Substitutions in a minibinder against ribonuclease HI

The target was ribonuclease HI from Pasteurella multocida.

Target sequence: MQKQIEIFTDGSCLGNPGPGGIGVLLRYKQHEKQISAGYFLTTNNRMELRAVIEALNTLKEPCSVTLHSDSQYMKNGITKWIFNWKKNNWKASTGKPVKNQDLWIQLDQAIQRHHINWQWVKGHSGHIENEICDQLAKAGAENPTLQDVGYQPE

Starting binder sequence: MSTQEYVEQTLAQLENMLRKARRRMRRLGGRATAKAIETLRASRRLFARIQGFGAQAVFSGDPRVRRRALAQFKRLTAELNRLLAFLLRQ

Backbone model:
Amino acid sequence: MQKQIEIFTDGSCLGNPGPGGIGVLLRYKQHEKQISAGYFLTTNNRMELRAVIEALNTLKEPCSVTLHSDSQYMKNGITKWIFNWKKNNWKASTGKPVKNQDLWIQLDQAIQRHHINWQWVKGHSGHIENEICDQLAKAGAENPTLQDVGYQPE
Amino acid sequence: MSTQEYVEQTLAQLENMLRKARRRMRRLGGRATAKAIETLRASRRLFARIQGFGAQAVFSGDPRVRRRALAQFKRLTAELNRLLAFLLRQ
Repeated sequence: MQKQIEIFTDGSCLGNPGPGGIGVLLRYKQHEKQISAGYFLTTNNRMELRAVIEALNTLKEPCSVTLHSDSQYMKNGITKWIFNWKKNNWKASTGKPVKNQDLWIQLDQAIQRHHINWQWVKGHSGHIENEICDQLAKAGAENPTLQDVGYQPE
Repeated sequence: MSTQEYVEQTLAQLENMLRKARRRMRRLGGRATAKAIETLRASRRLFARIQGFGAQAVFSGDPRVRRRALAQFKRLTAELNRLLAFLLRQ
């Protein structure tokens, strides 16, 4: 039986582009783990993706994951865009790489290691876990220590 | 990336950021400054305008209208990003 993990994520930026951060809360039974990390130069969409990538990458074995996110960008990618992107070798219709291709590939690989039950949350939910993740993401953005490797400013 | 893909991804990003700004403003409650309140209102109006130019940039049959609308979409997006940067630091 796979471990049943609950994951809450949020990504945030203090400028877009600008400093950004991720917030993650992982829960297994009565155990919780929090992740906060900050990046010197990034975008809101990249932080939304990276929060999930980093969360899934902390898991040491295949898990059954209930993953909470309020990202419409990620929802659109996961539920509709990714099918065509993979068919077209991660190229946009212009022949150029899809925007944020590096992170979308990493996310796709991370998702395949686990069974993911996505829970798409609207921002008015009031759940304490979403507020914790927002605060963790903001704290990371206010105190960046990492480079967003692969980010290409326009 | 096609104009449609660009517009869709940009609107999703801006909507998410605006939603976060609204949540943080509610959390502030009475501590929100008049400047922050007005900036949030201006941001919501600007987002609606950006949506309109996005629709024109993608769906207008006239190439000149599409090109002009895309230029406006980009300019107003840059402005909204500045307003959101202020709000998200609150």

All structures and outcomes described here were predicted by computation, and none has been tested in the laboratory.

1. The first mutant combined R24E and R89W. In the starting design, the initial incumbent, R24 on helix 1 touched target S12 and K138 and formed a salt bridge with D134, while R89 on helix 3 held target L14. The mutant scored far below the incumbent and could not be placed reliably on the target. Either substitution could have been responsible.

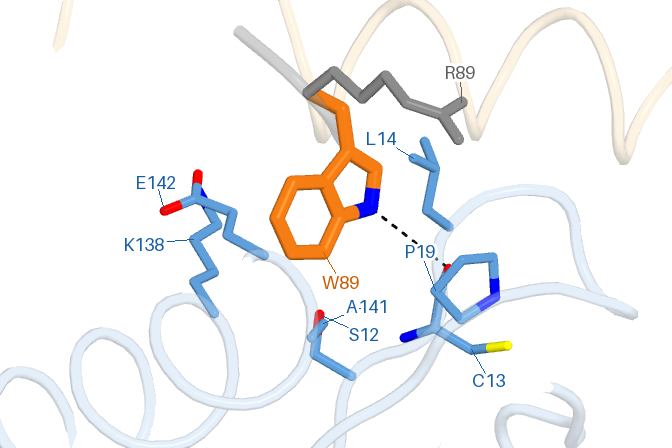
Binder R89W, with the old side chain gray, the new one orange, and target residues including L14, P19 and K138 blue. Dashes in these pictures mark polar contacts in a single prediction; the text goes by what most predictions agree on, which may be fewer bonds.

2. R45E reversed a charge on binder helix 2, where the arginine had no persistent target contact. It was predicted to be neutral and was not kept. The glutamate also found no partner, which probably explains the indifference, although binder E5 and E8 picked up contacts elsewhere.

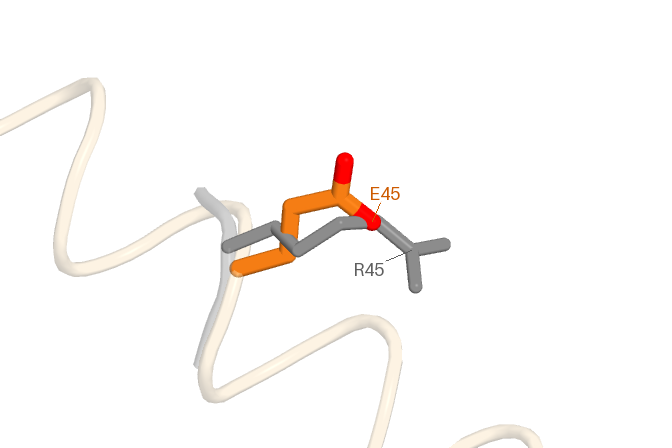
Binder R45E, with no target residue near enough to draw.

3. Q4E altered a residue early in helix 1 that made no lasting contact with the target. The mutant scored level with the incumbent, which stayed. E4 was likewise unengaged, and new contacts from binder E8 to target K80 and W81 brought no evident benefit.

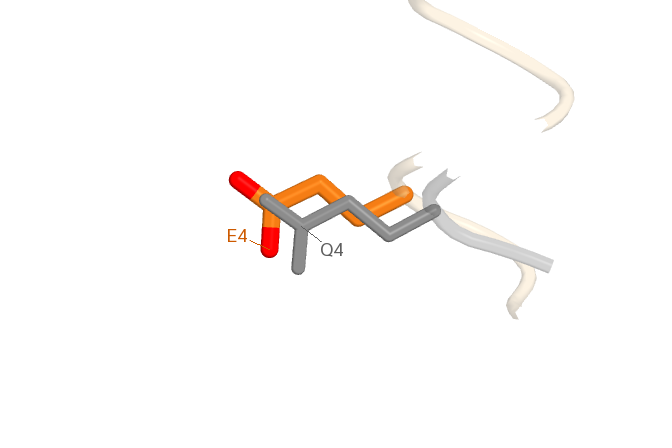
Binder Q4E, with no target residue in drawing range.

4. Q13D was paired with A34P. Binder Q13, on helix 1, lay against target N44 and N45 and hydrogen-bonded to the latter's backbone and side chain; A34, on helix 2, had no regular partner. The pair was predicted to be deleterious. D13 bonded only to target N44, and binder M1, A12 and N16 lost contacts. The shorter, charged side chain may have fitted poorly, or proline may have disturbed its helix.

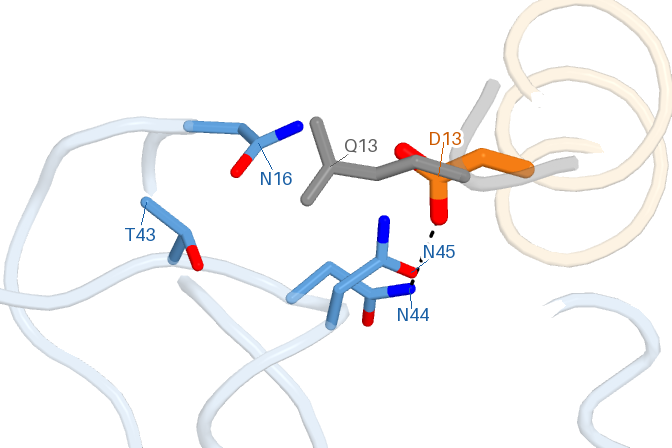
Binder Q13D beside target N16, T43, N44 and N45.

5. R26N on helix 1 and Q90E at the binder's C-terminus replaced residues that only grazed target H124 and K138, respectively. This mutant was predicted to bind far more weakly, and no dependable binding mode emerged. Such marginal contacts do not explain the loss, though both substitutions made the binder more negative, perhaps a liability near an acidic site.

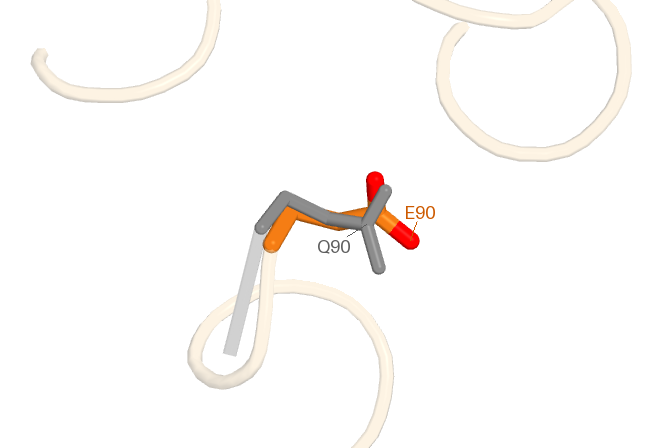
Binder Q90E, with no target residue close enough to show.

6. R89Y changed only the helix 3 arginine that rested on target L14 and hydrogen-bonded to its backbone. The mutant scored far below the incumbent, and its position on the target was uncertain. A rigid aromatic ring probably could not reproduce arginine's flexible reach to that backbone.

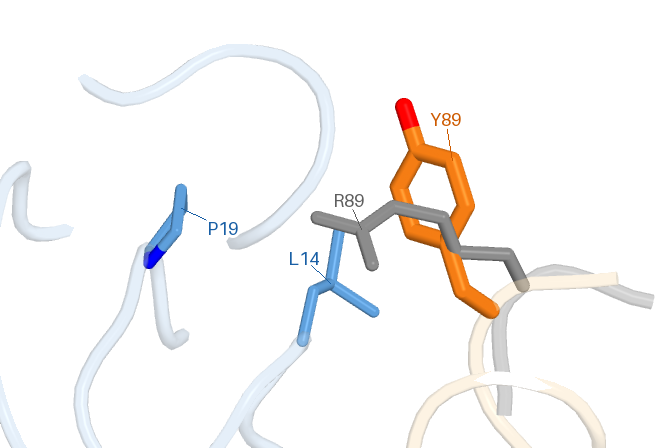
Binder R89Y with target L14 and P19.

7. R23Q removed the charge from a helix 1 residue that formed a salt bridge with target D70. Predicted binding was much weaker, with no trustworthy arrangement of the complex. Glutamine remains polar but is shorter and neutral, which suggests that this acidic patch called for a long, positive side chain.

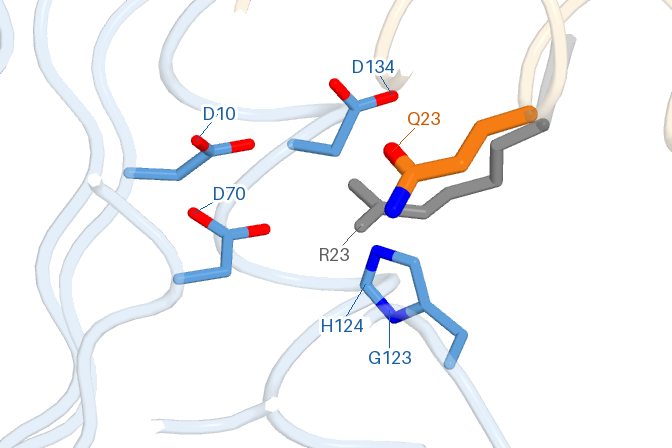
Binder R23Q near target D10, D70, H124 and D134.

8. R24E was next made alone, replacing the arginine that contacted target S12, D134 and K138. It was predicted to be strongly deleterious, and again the binder could not be placed with confidence. Repulsion from target D134 was a likely cause. This substitution was sufficient to produce a loss like the first mutant's, leaving the effect of R89W unknown.

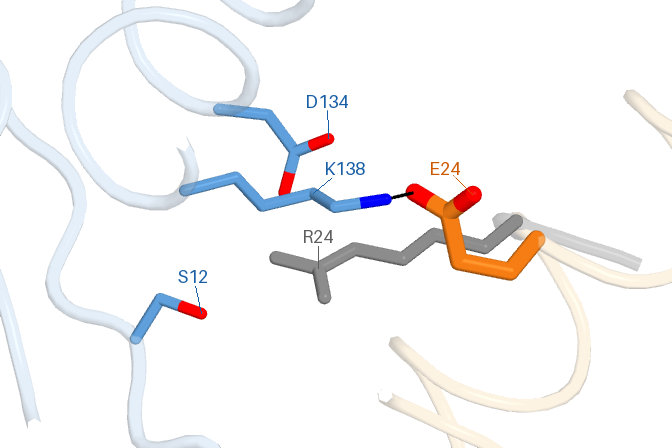
Binder R24E with target S12, D134 and K138.

9. M1N and R24Y came together. The binder's N-terminal M1 had touched target T94 and K99, and R24 had paired with target D134. The mutant scored above the incumbent and replaced it. N1 only brushed target S93, while Y24 kept the S12 hydrogen bond and K138 packing without the salt bridge. Binder E8, Q9 and Q13 gained hydrogen bonds as N16, K20 and R23 lost contacts. Tyrosine apparently preserved part of arginine's role, but neither substitution could be credited alone.

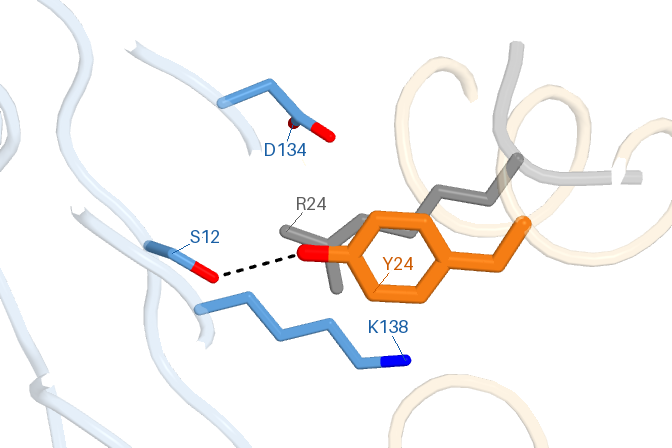
Binder R24Y with target S12, D134 and K138.

10. N1M restored methionine where asparagine had skimmed target S93, and Q13D replaced a glutamine now engaging target N16, N44 and N45. Together they were predicted to weaken binding greatly. M1 regained its backbone bond to target T94. D13 bonded to target N16 and N45 but lacked glutamine's bonds to the target backbone, and binder E8 and Q9 lost contacts. A looser fit along this stretch of helix 1 may explain the drop, with either substitution contributing.

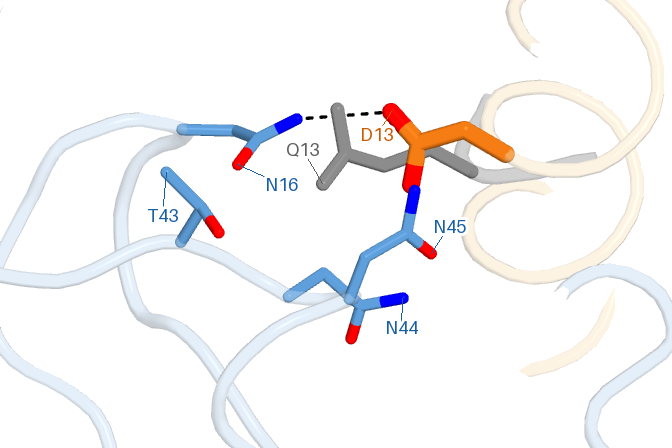
Binder Q13D among target N16, T43, N44 and N45.

11. M17R put a charge in the middle of helix 1, where methionine nestled against target G15, N16 and N44. The mutant fell far below the incumbent and yielded no reliable complex. That uncharged patch probably had neither room for a guanidinium group nor a way to compensate for burying it.

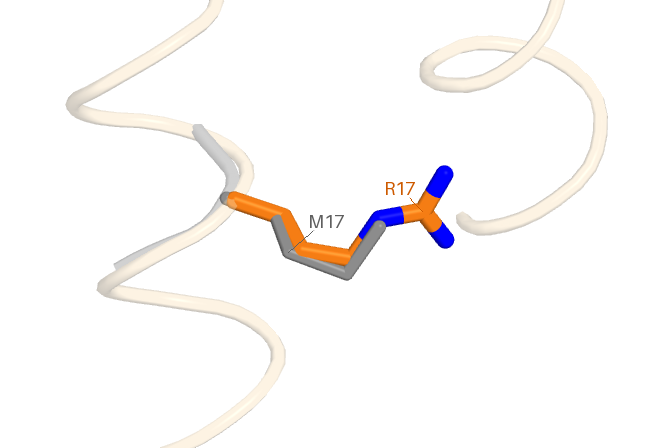
Binder M17R, with the old binder overlaid on the new pose and no target residue near enough to draw.

12. N16D changed the binder's own N16, on helix 1, which hydrogen-bonded to target N44 and E48. The mutant was predicted to bind more tightly and became the incumbent. D16 bonded to target S71 and the backbone of Q72 and Y73, while binder K20 recovered a salt bridge with target E48. Backbone NH groups are good partners for a carboxylate, and these bonds plausibly outweighed the repulsion between D16 and nearby E48.

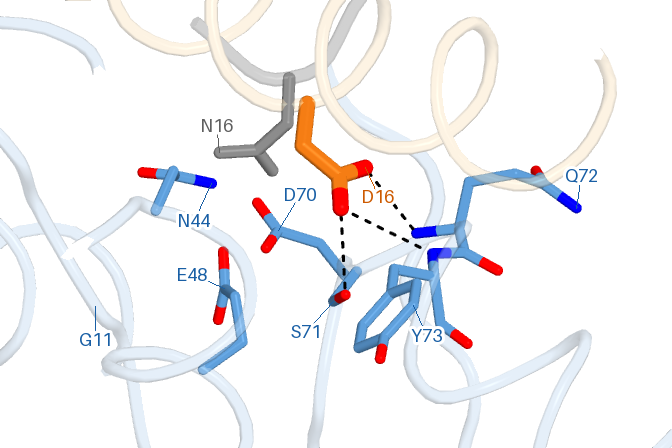
Binder N16D with target N44, E48, S71, Q72 and Y73.

13. Q13D was combined with Y24R. Binder Q13 had been bonded to target N45, and Y24 had touched target S12 and K138. Scoring slightly above the incumbent, the mutant took its place. D13 hydrogen-bonded to target N16 and N44, and R24 restored the salt bridge with target D134. That charge pair was a plausible source of the gain, although this comparison alone could not separate the substitutions.

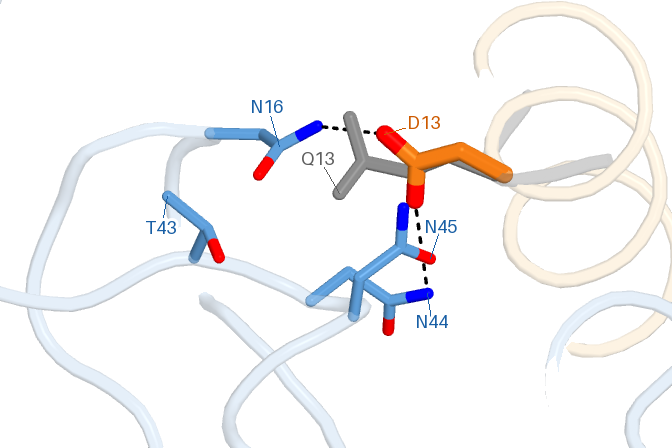
Binder Q13D facing target N16, T43, N44 and N45.

14. R19H replaced a helix 1 arginine that lay against target G123 and held D70 through a salt bridge and a bond to its backbone. The substitution was predicted to be deleterious. H19 hydrogen-bonded to target D70 and the G123 backbone, but the salt bridge disappeared. A shorter, mostly neutral histidine seemingly could not make up for the missing charge.

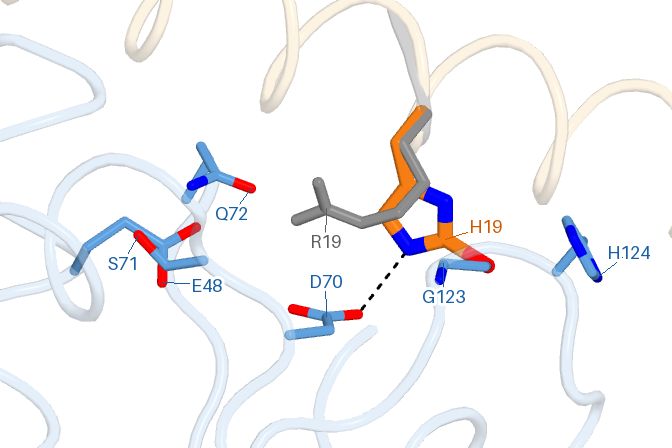
Binder R19H near target D70, G123 and H124.

15. E8Y and R19H were made together on helix 1. Binder E8 had a salt bridge with target K80 and a hydrogen bond to W81, while R19 paired with target D70. The mutant scored far below the incumbent. Y8 made only glancing contact with W81, and H19 again lacked the salt bridge. Since the drop exceeded that for R19H alone, losing the glutamate's polar contacts probably added to the cost.

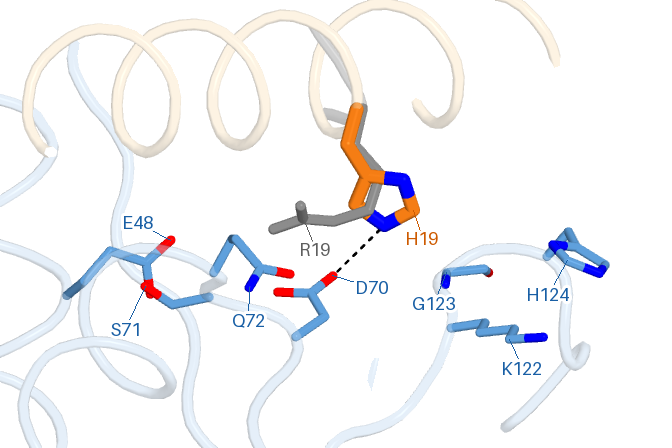
Binder R19H with target residues including D70, K122 and G123.

16. D13N neutralized the aspartate bonded to target N16 and N44, and K35A trimmed a helix 2 lysine with no consistent target contact. Predicted binding was essentially unchanged, so neither was retained. N13 leaned on target N45 without those hydrogen bonds, hinting that they had been worth little overall.

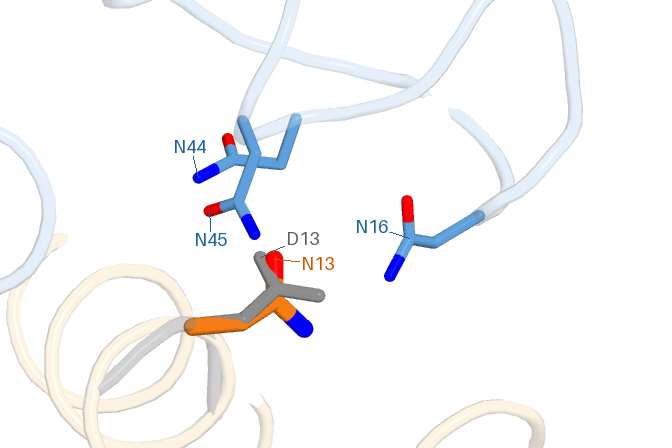
Binder D13N with target N16, N44 and N45.

17. Q9E added a charge where the helix 1 glutamine sat against target Y73 and W81. It was predicted to be neutral, and the incumbent stood. E9 stayed against W81 but lost Y73. The similar shapes of glutamate and glutamine may have preserved enough packing.

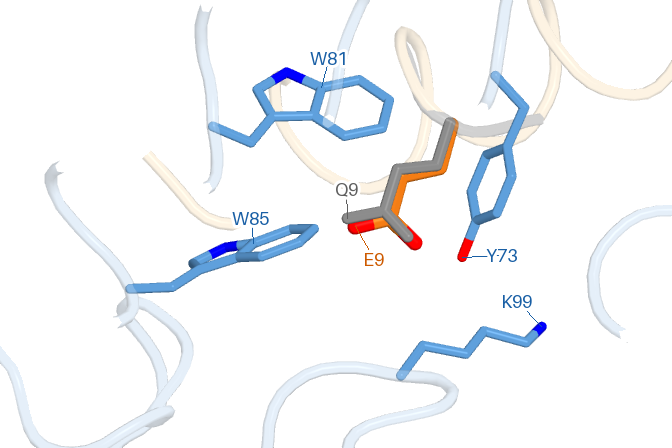
Binder Q9E near target Y73, W81, W85 and K99.

18. D13Q returned glutamine to the position where aspartate touched target N16, N44 and N45. The mutant scored slightly above the incumbent and was kept. Q13 lay against target N44 and N45 and again bonded to the backbone and side chain of N45, probably helped by its longer reach. With glutamine favored here, the gain in mutant 13 most likely came from Y24R.

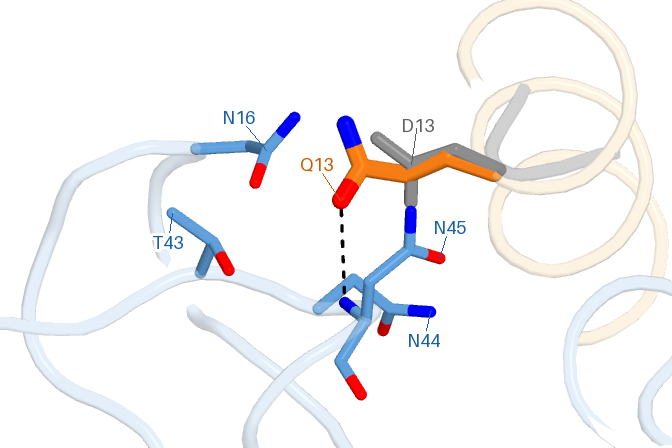
Binder D13Q beside target N16, T43, N44 and N45.

Mutant 18 was the best design overall and was predicted to bind far more tightly than the start, with a confidently modelled interface. Because positions 13 and 24 had reverted, it carried only M1N and N16D, and only N16D had been tested alone.

Final binder sequence: NSTQEYVEQTLAQLEDMLRKARRRMRRLGGRATAKAIETLRASRRLFARIQGFGAQAVFSGDPRVRRRALAQFKRLTAELNRLLAFLLRQ

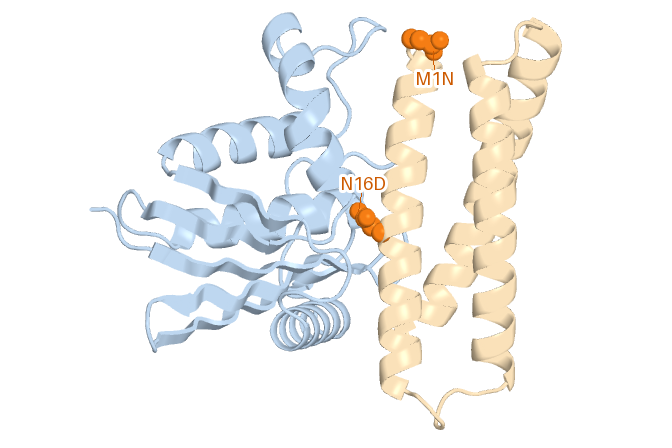
The final complex, with the target pale blue, the binder pale orange, and the side chains changed by M1N and N16D as orange spheres.

The predictions favored a binder whose first helix presented long, positive side chains to the target's acidic D10, E48, D70, E131 and D134. Binder R19, K20, R23, R24 and R27 filled that role, although K20 and R27 were never varied. Earlier in the helix, the preferred residues were aspartate at 16 for target S71 and the adjoining backbone, methionine at 17 against target N16 and N44, and, narrowly, glutamine at 13 for target N45. Glutamate at 8 appeared useful near target K80 and W81, and arginine at 89 supplied a separate hold on target L14.

Binder positions 4, 9 and 45 accepted glutamate without benefit. The changes to avoid, according to the predictions, were removing the positive charge at 19 or 23, reversing it at 24, placing arginine at 17, and putting tyrosine at 89 or, probably, at 8.